User: How can a small protein grip a site that is partly an extended backbone, with hydrogen-bonding groups to satisfy among bulky aromatic side chains, and partly a helical surface mixing hydrophobic and acidic residues? The target is an Rrf2 family transcriptional regulator from Erysipelotrichaceae.

Target: MKFSNKSKYGLSAMILLAVYEESNTLKSLISLSEELDISKIYLEQVFSQLKANDLVVSIKGPKGGYKLARKAKDISVYHILEATEKTLFEVEESGARNIDKVISSSICEPFQDKIHTFFSSISLVELKEQYEGLNFNDSFMYYL

Starting minibinder: SELKMYAVTIKLRGSRLKLPLIIKLDENANVVKILSIKAIRAQFSPEKMKKAIEIAKWVVRNQ

The predicted pose of the binder on its target:
């Protein structure tokens, strides 16, 4: 299972906007494109979906740009992926056969519940904190 | 937010799961906060979490 490039770019853009939230700094798509090394055209597609799902707001004018529409602590990974991975969270109706009901109730429904719960429990602020920590100093790995 | 931070990742032997931790220090090099992804942390037993935190603090103190 792999996330699409659109979702990775959406997550990347949202994490970066979360970094700028505290300074109340607006970010243009050109600035984000340079900082993330992602084409501006592709970011336009990503931001169209983020805006349509009320995750970012655009502010017009020469000092304009984008910022988060809500506080980073109130945005989950689920919100971002729902906006950018349209089919990941689609709920399929069970077929009418008893074998269809077994597949639905024993696999599909529990799986959808687990992925919803997992992604809803990861906040954008947690991702921002991890990103900032990695940028500050060398990182280490230890085995337990 | 800029005093000092260290990224320490703990991996359980025999598991695919990694626990990324961010250790924040104050101006006197005391650990003041340990940041983690709660959804990942919840997948570790309390005993393994305690050990992971002890290792991370030791790593930071020995820098």
């Amino acid at each position: 299972m792999k996330f699409s490039n659109k979702s990775k770019y959406g997550l990347s853009a949202m994490i970066l906007l979360a970094v700028y939230e505290e300074s109340n700094t607006l970010k243009s798509l050109i600035s984000l494109s340079e900082e993330l090394d992602i084409s501006k055209i592709y970011l336009e597609q990503v931001f169209s979906q983020l805006k349509a799902n009320d995750l970012v707001v655009s502010i017009k004018g020469p000092k304009g740009g984008y910022k988060l529409a809500r506080k980073a602590k109130d945005i989950s990974v689920y919100h971002i992926l729902e906006a950018t991975e349209k089919t990941l969270f689609e709920v399929e109706e069970s077929g009418a056969r008893n074998i269809d009901k077994v597949i639905s109730s024993s696999i599909c429904e529990p799986f959808q519940d687990k992925i919803h719960t997992f992604f809803s429990s990861i906040s954008l602020v947690e991702l921002k904190e991890q990103y900032e920590g990695l940028n500050f100093n060398d990182s280490f790995m230890y085995y337990l | 937010s800029e005093l000092k931070m260290y990224a320490v990742t703990i991996k359980l032997r025999g598991s695919r799961l990694k626990l990324p931790l961010i250790i924040k220090l104050d101006e006197n090099a005391n650990v003041v906060k340990i940041l983690s992804i709660k959804a990942i942390r919840a997948q570790f037993s309390p005993e393994k979490m305690k050990k992971a935190i002890e290792i991370a603090k030791w790593v930071v103190r020995n820098q």

Reply: The starting binder pairs its first strand with the target's Phe140 to Leu144 and rests other side chains against the helical surface. All structures and outcomes here are computed, not measured. Residues numbered up to 63 are the binder's, and those from 118 onward are the target's. Each mutant is compared with the working design, initially this sequence.

User: What do M5Q and L35K do? Met5 lies against Glu132, Gly133 and Phe136, and Leu35 against Glu129.

Reply: Predicted affinity is lower. Lys35 gains a salt bridge to Glu129, but Gln5 trades methionine's contacts for Asn137. The ion pair probably cannot repay the lost packing.

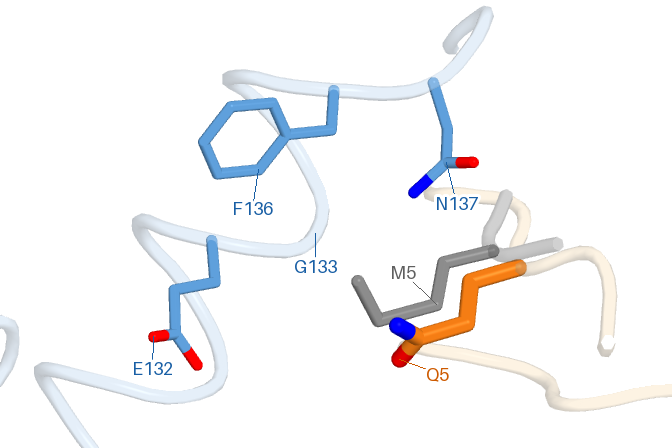
M5Q near Glu132, Gly133, Phe136 and Asn137, with the old side chain gray, the new one orange and target residues blue. Each close-up shows one of several predicted models, with close polar atoms joined by dashes; a bond that most other predictions lack is treated as absent in the text.

User: And T9P, A42S, K48Q and V59S? Thr9 pairs with the backbone of Phe140 and Tyr142, both of which Val59 touches. Lys48 grazes Leu144, and Ala42 has no steady partner.

Reply: These are predicted to be very harmful, and no reliable bound arrangement emerges. Proline lacks the amide hydrogen used in strand pairing, making it a suspect, though its effect is not isolated.

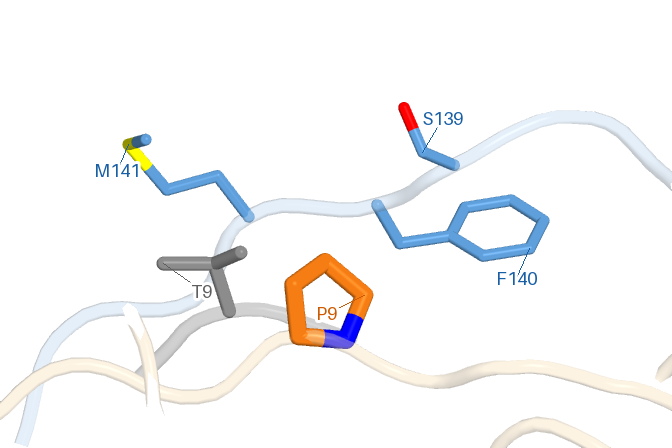
T9P, laid onto the earlier design's pose, beside Ser139, Phe140 and Met141.

User: What about E2L with I37T? Glu2 contacts Phe136, while Ile37 nestles among Ile122, Glu126 and Gln130.

Reply: Predicted affinity is far lower, with the binder's placement uncertain. Smaller, more polar threonine may cover that helical patch poorly.

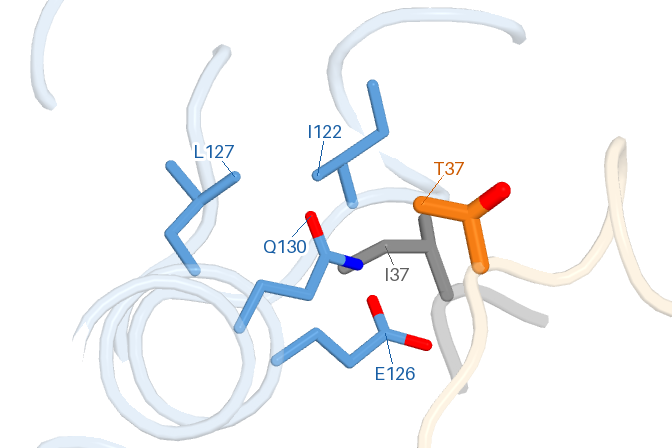
I37T among Ile122, Glu126, Leu127 and Gln130.

User: Consider E2K, K4R, T9K and Q43A. Glu2 and Lys4 touch Phe136, Thr9 touches Met141, and Gln43 brushes Phe118.

Reply: The set is predicted to be harmful. Arg4 forms a salt bridge with Asp138, and Lys9 hydrogen-bonds to Leu134's backbone. However, positions 2 and 4 leave Phe136, Met5 loses Glu132 and Gly133, and Ala7 loses Leu134. The polar gains seem to cost useful packing.

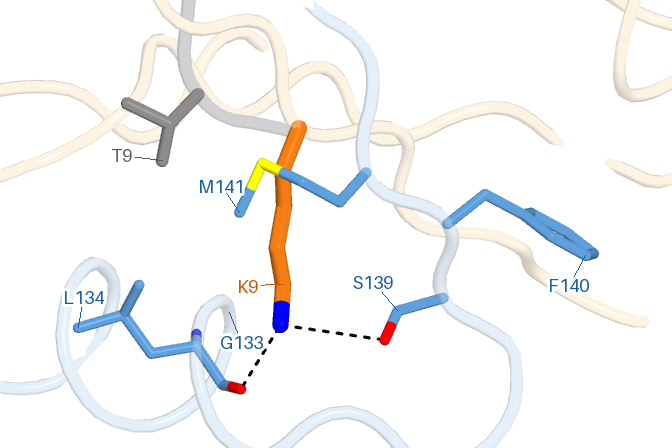
T9K near Leu134, Ser139, Phe140 and Met141.

User: How do M5I, K11T, K38L and V59M fare? Met5 spans Glu132, Gly133 and Phe136, Lys11 pairs with Tyr142 and Leu144, Lys38 salt-bridges Glu126, and Val59 meets Phe140 and Tyr142.

Reply: Predicted affinity is much lower. Thr11 loses the strand pairing and Leu38 the salt bridge, while Ile5 keeps only Phe136 and Met59 only Tyr142. These losses plausibly add up.

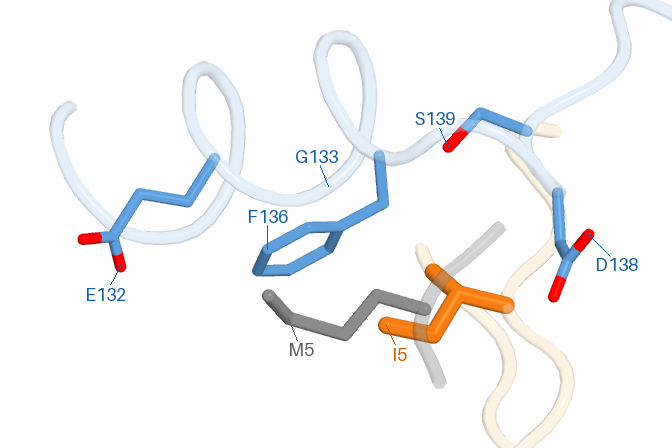
M5I beside Glu132, Gly133 and Phe136.

User: What of A7L and T9W? Both positions pair with the target strand, Ala7 also touching Leu134 and Ser139, and Thr9 touching Met141.

Reply: Together they are predicted to be very harmful. Both retain their contacts, and Pro20 gains Gln130, but Lys4 loses Phe136 and Met5 loses Gly133. Crowding is possible, although the contacts hardly explain so large a drop.

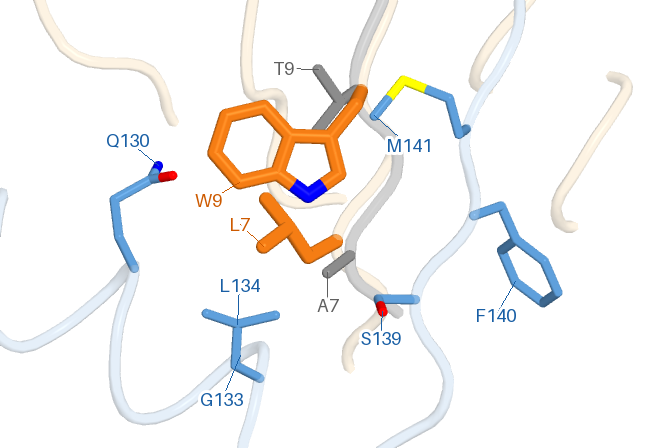
A7L and T9W against Leu134, Ser139, Phe140 and Met141.

User: And E2D with A7S, where Glu2 meets Phe136 and Ala7 meets Leu134 and Ser139?

Reply: This mutant has lower predicted affinity. Ser7 keeps its backbone bond but loses Leu134, Asp2 and Lys4 come off Phe136, and Met5 loses Glu132. A hydroxyl may suit the leucine less well than a plain methyl does.

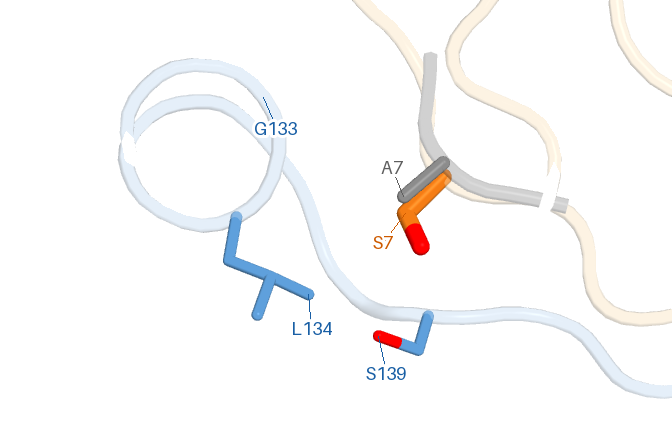
A7S near Gly133, Leu134 and Ser139.

User: What happens with L12F and V59A? Leu12 rests on Leu144, and Val59 on Phe140 and Tyr142.

Reply: The pair is predicted to be helpful and enters the working design. Phe12 retains Leu144, Ala59 keeps only Tyr142, and Val8 now reaches Tyr142 too. The ring may cover Leu144 better, or alanine may let Tyr142 settle closer, but neither substitution can be credited alone.

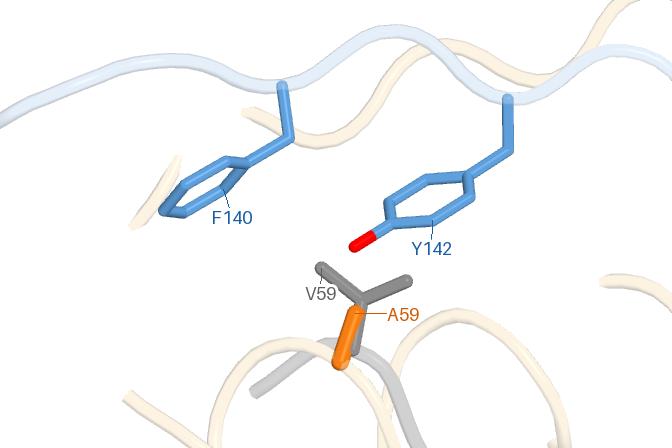
V59A beside Phe140 and Tyr142.

User: How about A7K and P20Q? Ala7 sits against Leu134 and Ser139, and Pro20 skims Gln130.

Reply: Predicted affinity is far lower, and no dependable complex results. A long, charged lysine probably fits badly in alanine's space, though Gln20 may contribute.

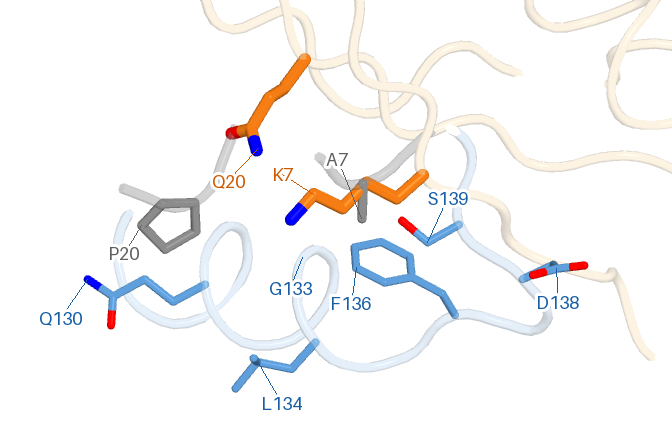
A7K and P20Q near Gln130, Leu134 and Ser139.

User: Take K4Q, Y6F, I22H and S36Y. Lys4 touches Phe136, Tyr6 touches Asn137 and Phe140, and Ile22 touches Gln130 and Gly133. Ser36 grazes Glu126 and Gln130.

Reply: The combination is predicted to be very harmful, leaving the binding geometry unresolved. Polar histidine and bulky tyrosine could disturb the fit against the target helix.

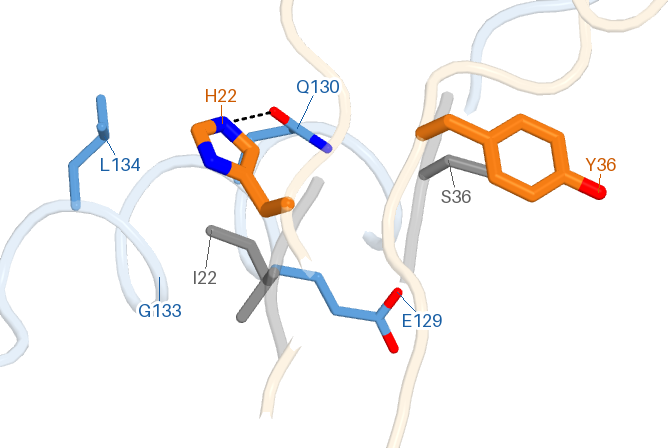
I22H and S36Y facing Glu129, Gln130, Gly133 and Leu134.

User: What follows from L3E, A7Y, T9P and F12L? Leu3 brushes Phe136, Ala7 and Thr9 pair with the target strand, and Phe12 covers Leu144.

Reply: Much lower predicted affinity. Tyr7 moves to Gly133 and Phe136, and Met5 loses Glu132 and Gly133. Leu12 still meets Leu144, but neither Tyr7 nor Pro9 bonds to Phe140's backbone, suggesting that broken pairing matters.

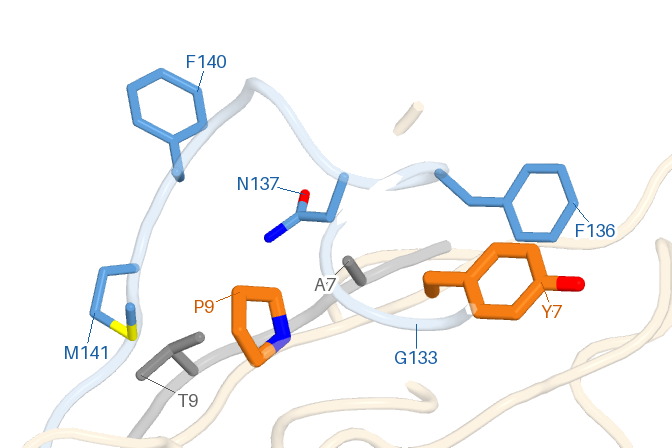
A7Y and T9P near Gly133, Phe136, Phe140 and Met141, with the old binder laid onto the new pose.

User: And T9K, F12L, K18P and A59S? Thr9 and Lys18 contact Met141, Phe12 contacts Leu144, and Ala59 contacts Tyr142.

Reply: They are predicted to be very harmful. Lys9 adds hydrogen bonds to Leu134 and Ser139, and Ser59 to Tyr142. Yet Pro18 leaves Met141, Lys4 leaves Phe136, and Met5 loses Glu132 and Gly133. As in the earlier Lys9 mutant, extra hydrogen bonds apparently fail to replace packing.

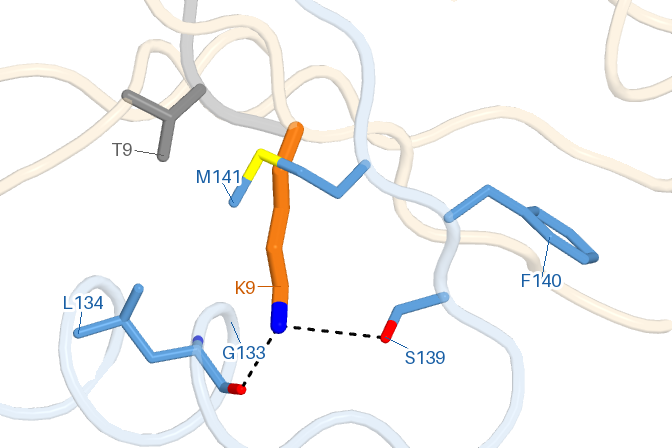
T9K beside Gly133, Leu134, Ser139 and Met141.

User: What do M5F and Q63E change? Met5 lies across Glu132, Gly133 and Phe136, and Gln63 against Phe140.

Reply: Here predicted affinity is lower. Phe5 makes a backbone hydrogen bond to Asn137, and Glu63 bonds to Tyr142. Meanwhile position 5 loses Glu132, Lys4 loses Phe136, and Tyr6 loses Asn137. A rigid ring may follow this surface less closely than flexible methionine.

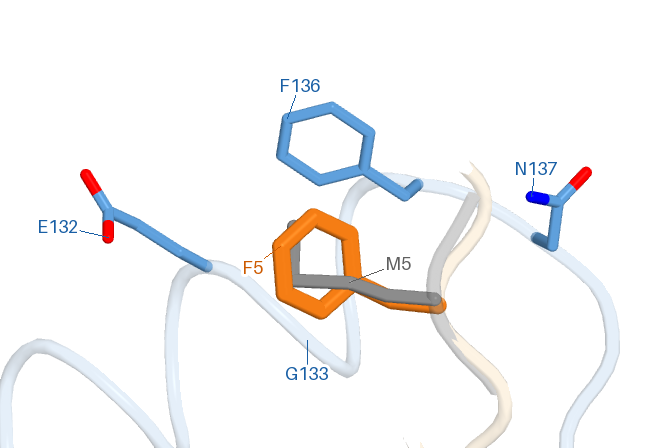
M5F against Glu132, Gly133, Phe136 and Asn137.

User: How about I10F and N28D? Ile10 touches Leu144, while Asn28 makes no lasting target contact.

Reply: These substitutions are predicted to be very harmful. Phe10 adds Tyr142, and Tyr6 and Ala7 engage Asp138, but Lys4 loses Phe136 and Met5 loses Glu132 and Gly133. Asp28 remains unengaged. The larger ring may shift the strand unfavorably.

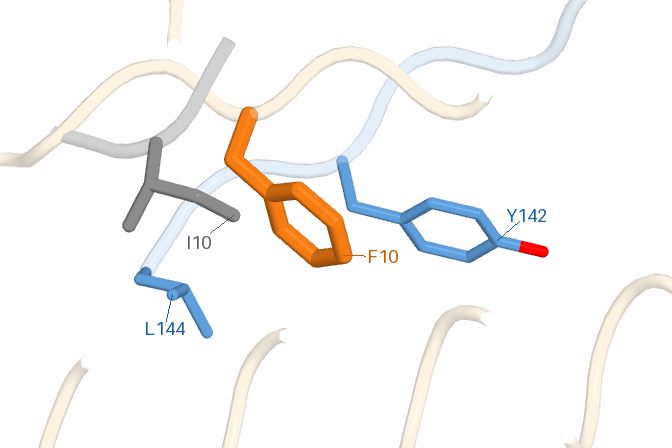
I10F beside Tyr142 and Leu144.

User: And I10V with F12H, at two positions that touch Leu144?

Reply: Predicted affinity is far lower, and the binder cannot be placed reliably. Shortening one side chain and making the other polar probably weakens the hydrophobic cover around Leu144.

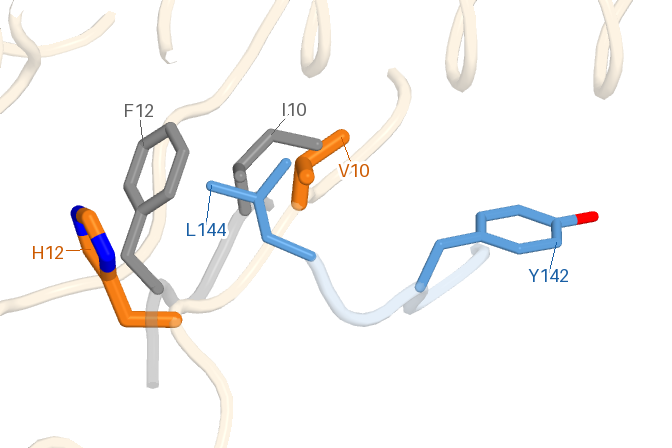
I10V and F12H near Tyr142 and Leu144.

User: Consider E2Q, K4I, S36A and K51R. Lys4 rests on Phe136. The others now make only glancing contacts: Glu2 with Phe136, Ser36 with Glu126 and Gln130, and Lys51 with Leu144.

Reply: Predicted affinity is higher, so all four join the working design. Ile4 keeps Phe136, Gln2 has no steady partner, and Ala36 and Arg51 remain peripheral. Isoleucine may give the aromatic ring a better nonpolar neighbor, though the nearly unchanged contacts do not establish a cause.

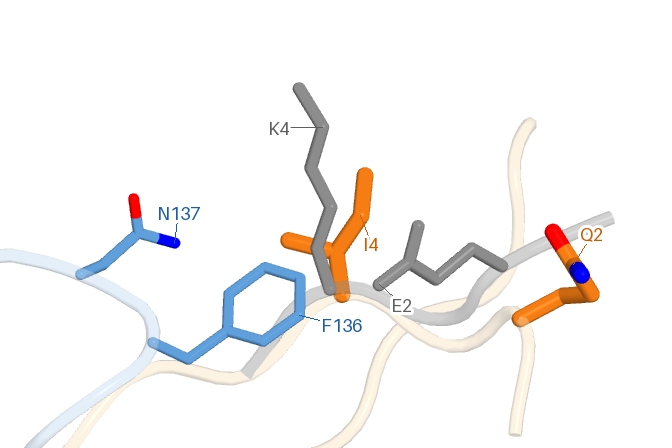
K4I and E2Q near Phe136 and Asn137.

User: What about I4L, A36V, A39F and A59P? Ile4 touches Phe136, Ala36 skims Glu126 and Gln130, Ala39 meets Phe118, and Ala59 meets Tyr142.

Reply: This set is predicted to be very harmful, yielding no trustworthy bound structure. Phe39 may crowd Phe118, and proline may distort the binder's second helix.

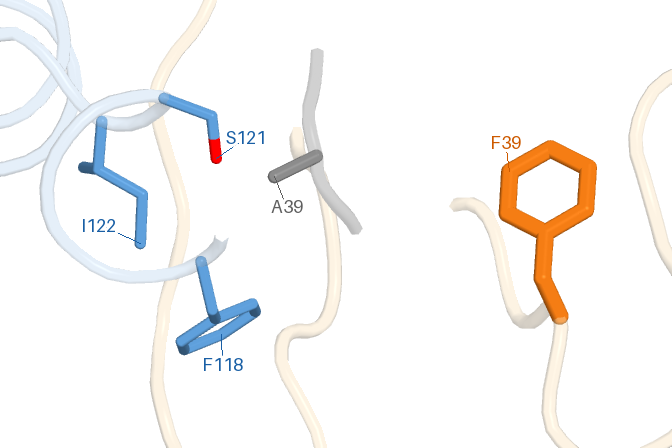
A39F, laid onto the earlier design's pose, beside Phe118, Ser121 and Ile122.

User: Which design comes out best overall?

Reply: The predictions favor the one carrying E2Q, K4I, L12F, S36A, K51R and V59A: SQLIMYAVTIKFRGSRLKLPLIIKLDENANVVKILAIKAIRAQFSPEKMKRAIEIAKWAVRNQ

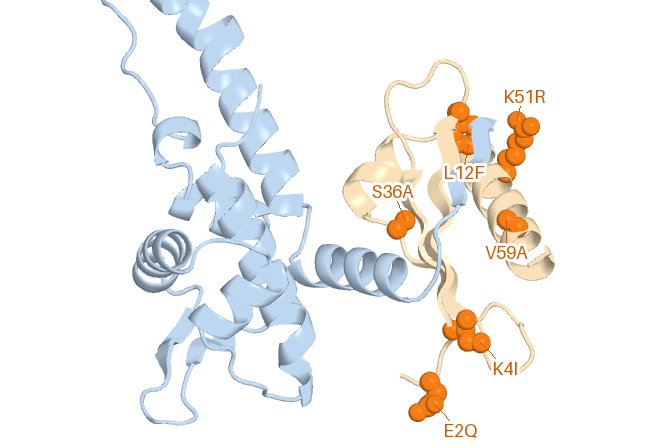
The final complex, with the target pale blue, the binder pale orange and side chains that differ from the start as orange spheres.

User: What does this target want from a binder?

Reply: Every mutant combines substitutions, so preferences at single positions are inferences. The predictions favor an unbroken strand whose positions 7, 9, 11 and 13 pair with the backbone of the target's Phe140, Tyr142 and Leu144, with small alanine at 7 and threonine at 9.

They also favor nonpolar packing at both ends of that strand: Ile4 and flexible Met5 at Phe136, with methionine also reaching Glu132 and Gly133, and Ile10 and Phe12 around Leu144. Val8, Ile55, Trp58 and compact Ala59 surround Tyr142. Against the helical surface, they favor keeping hydrophobic Ile22 and Ile37, small Ala39, and positively charged Lys38 opposite Glu126.

The predictions disfavor proline in the pairing strand or second helix, bulky or polar replacements at 7, and new hydrogen bonds or salt bridges gained at the expense of existing packing.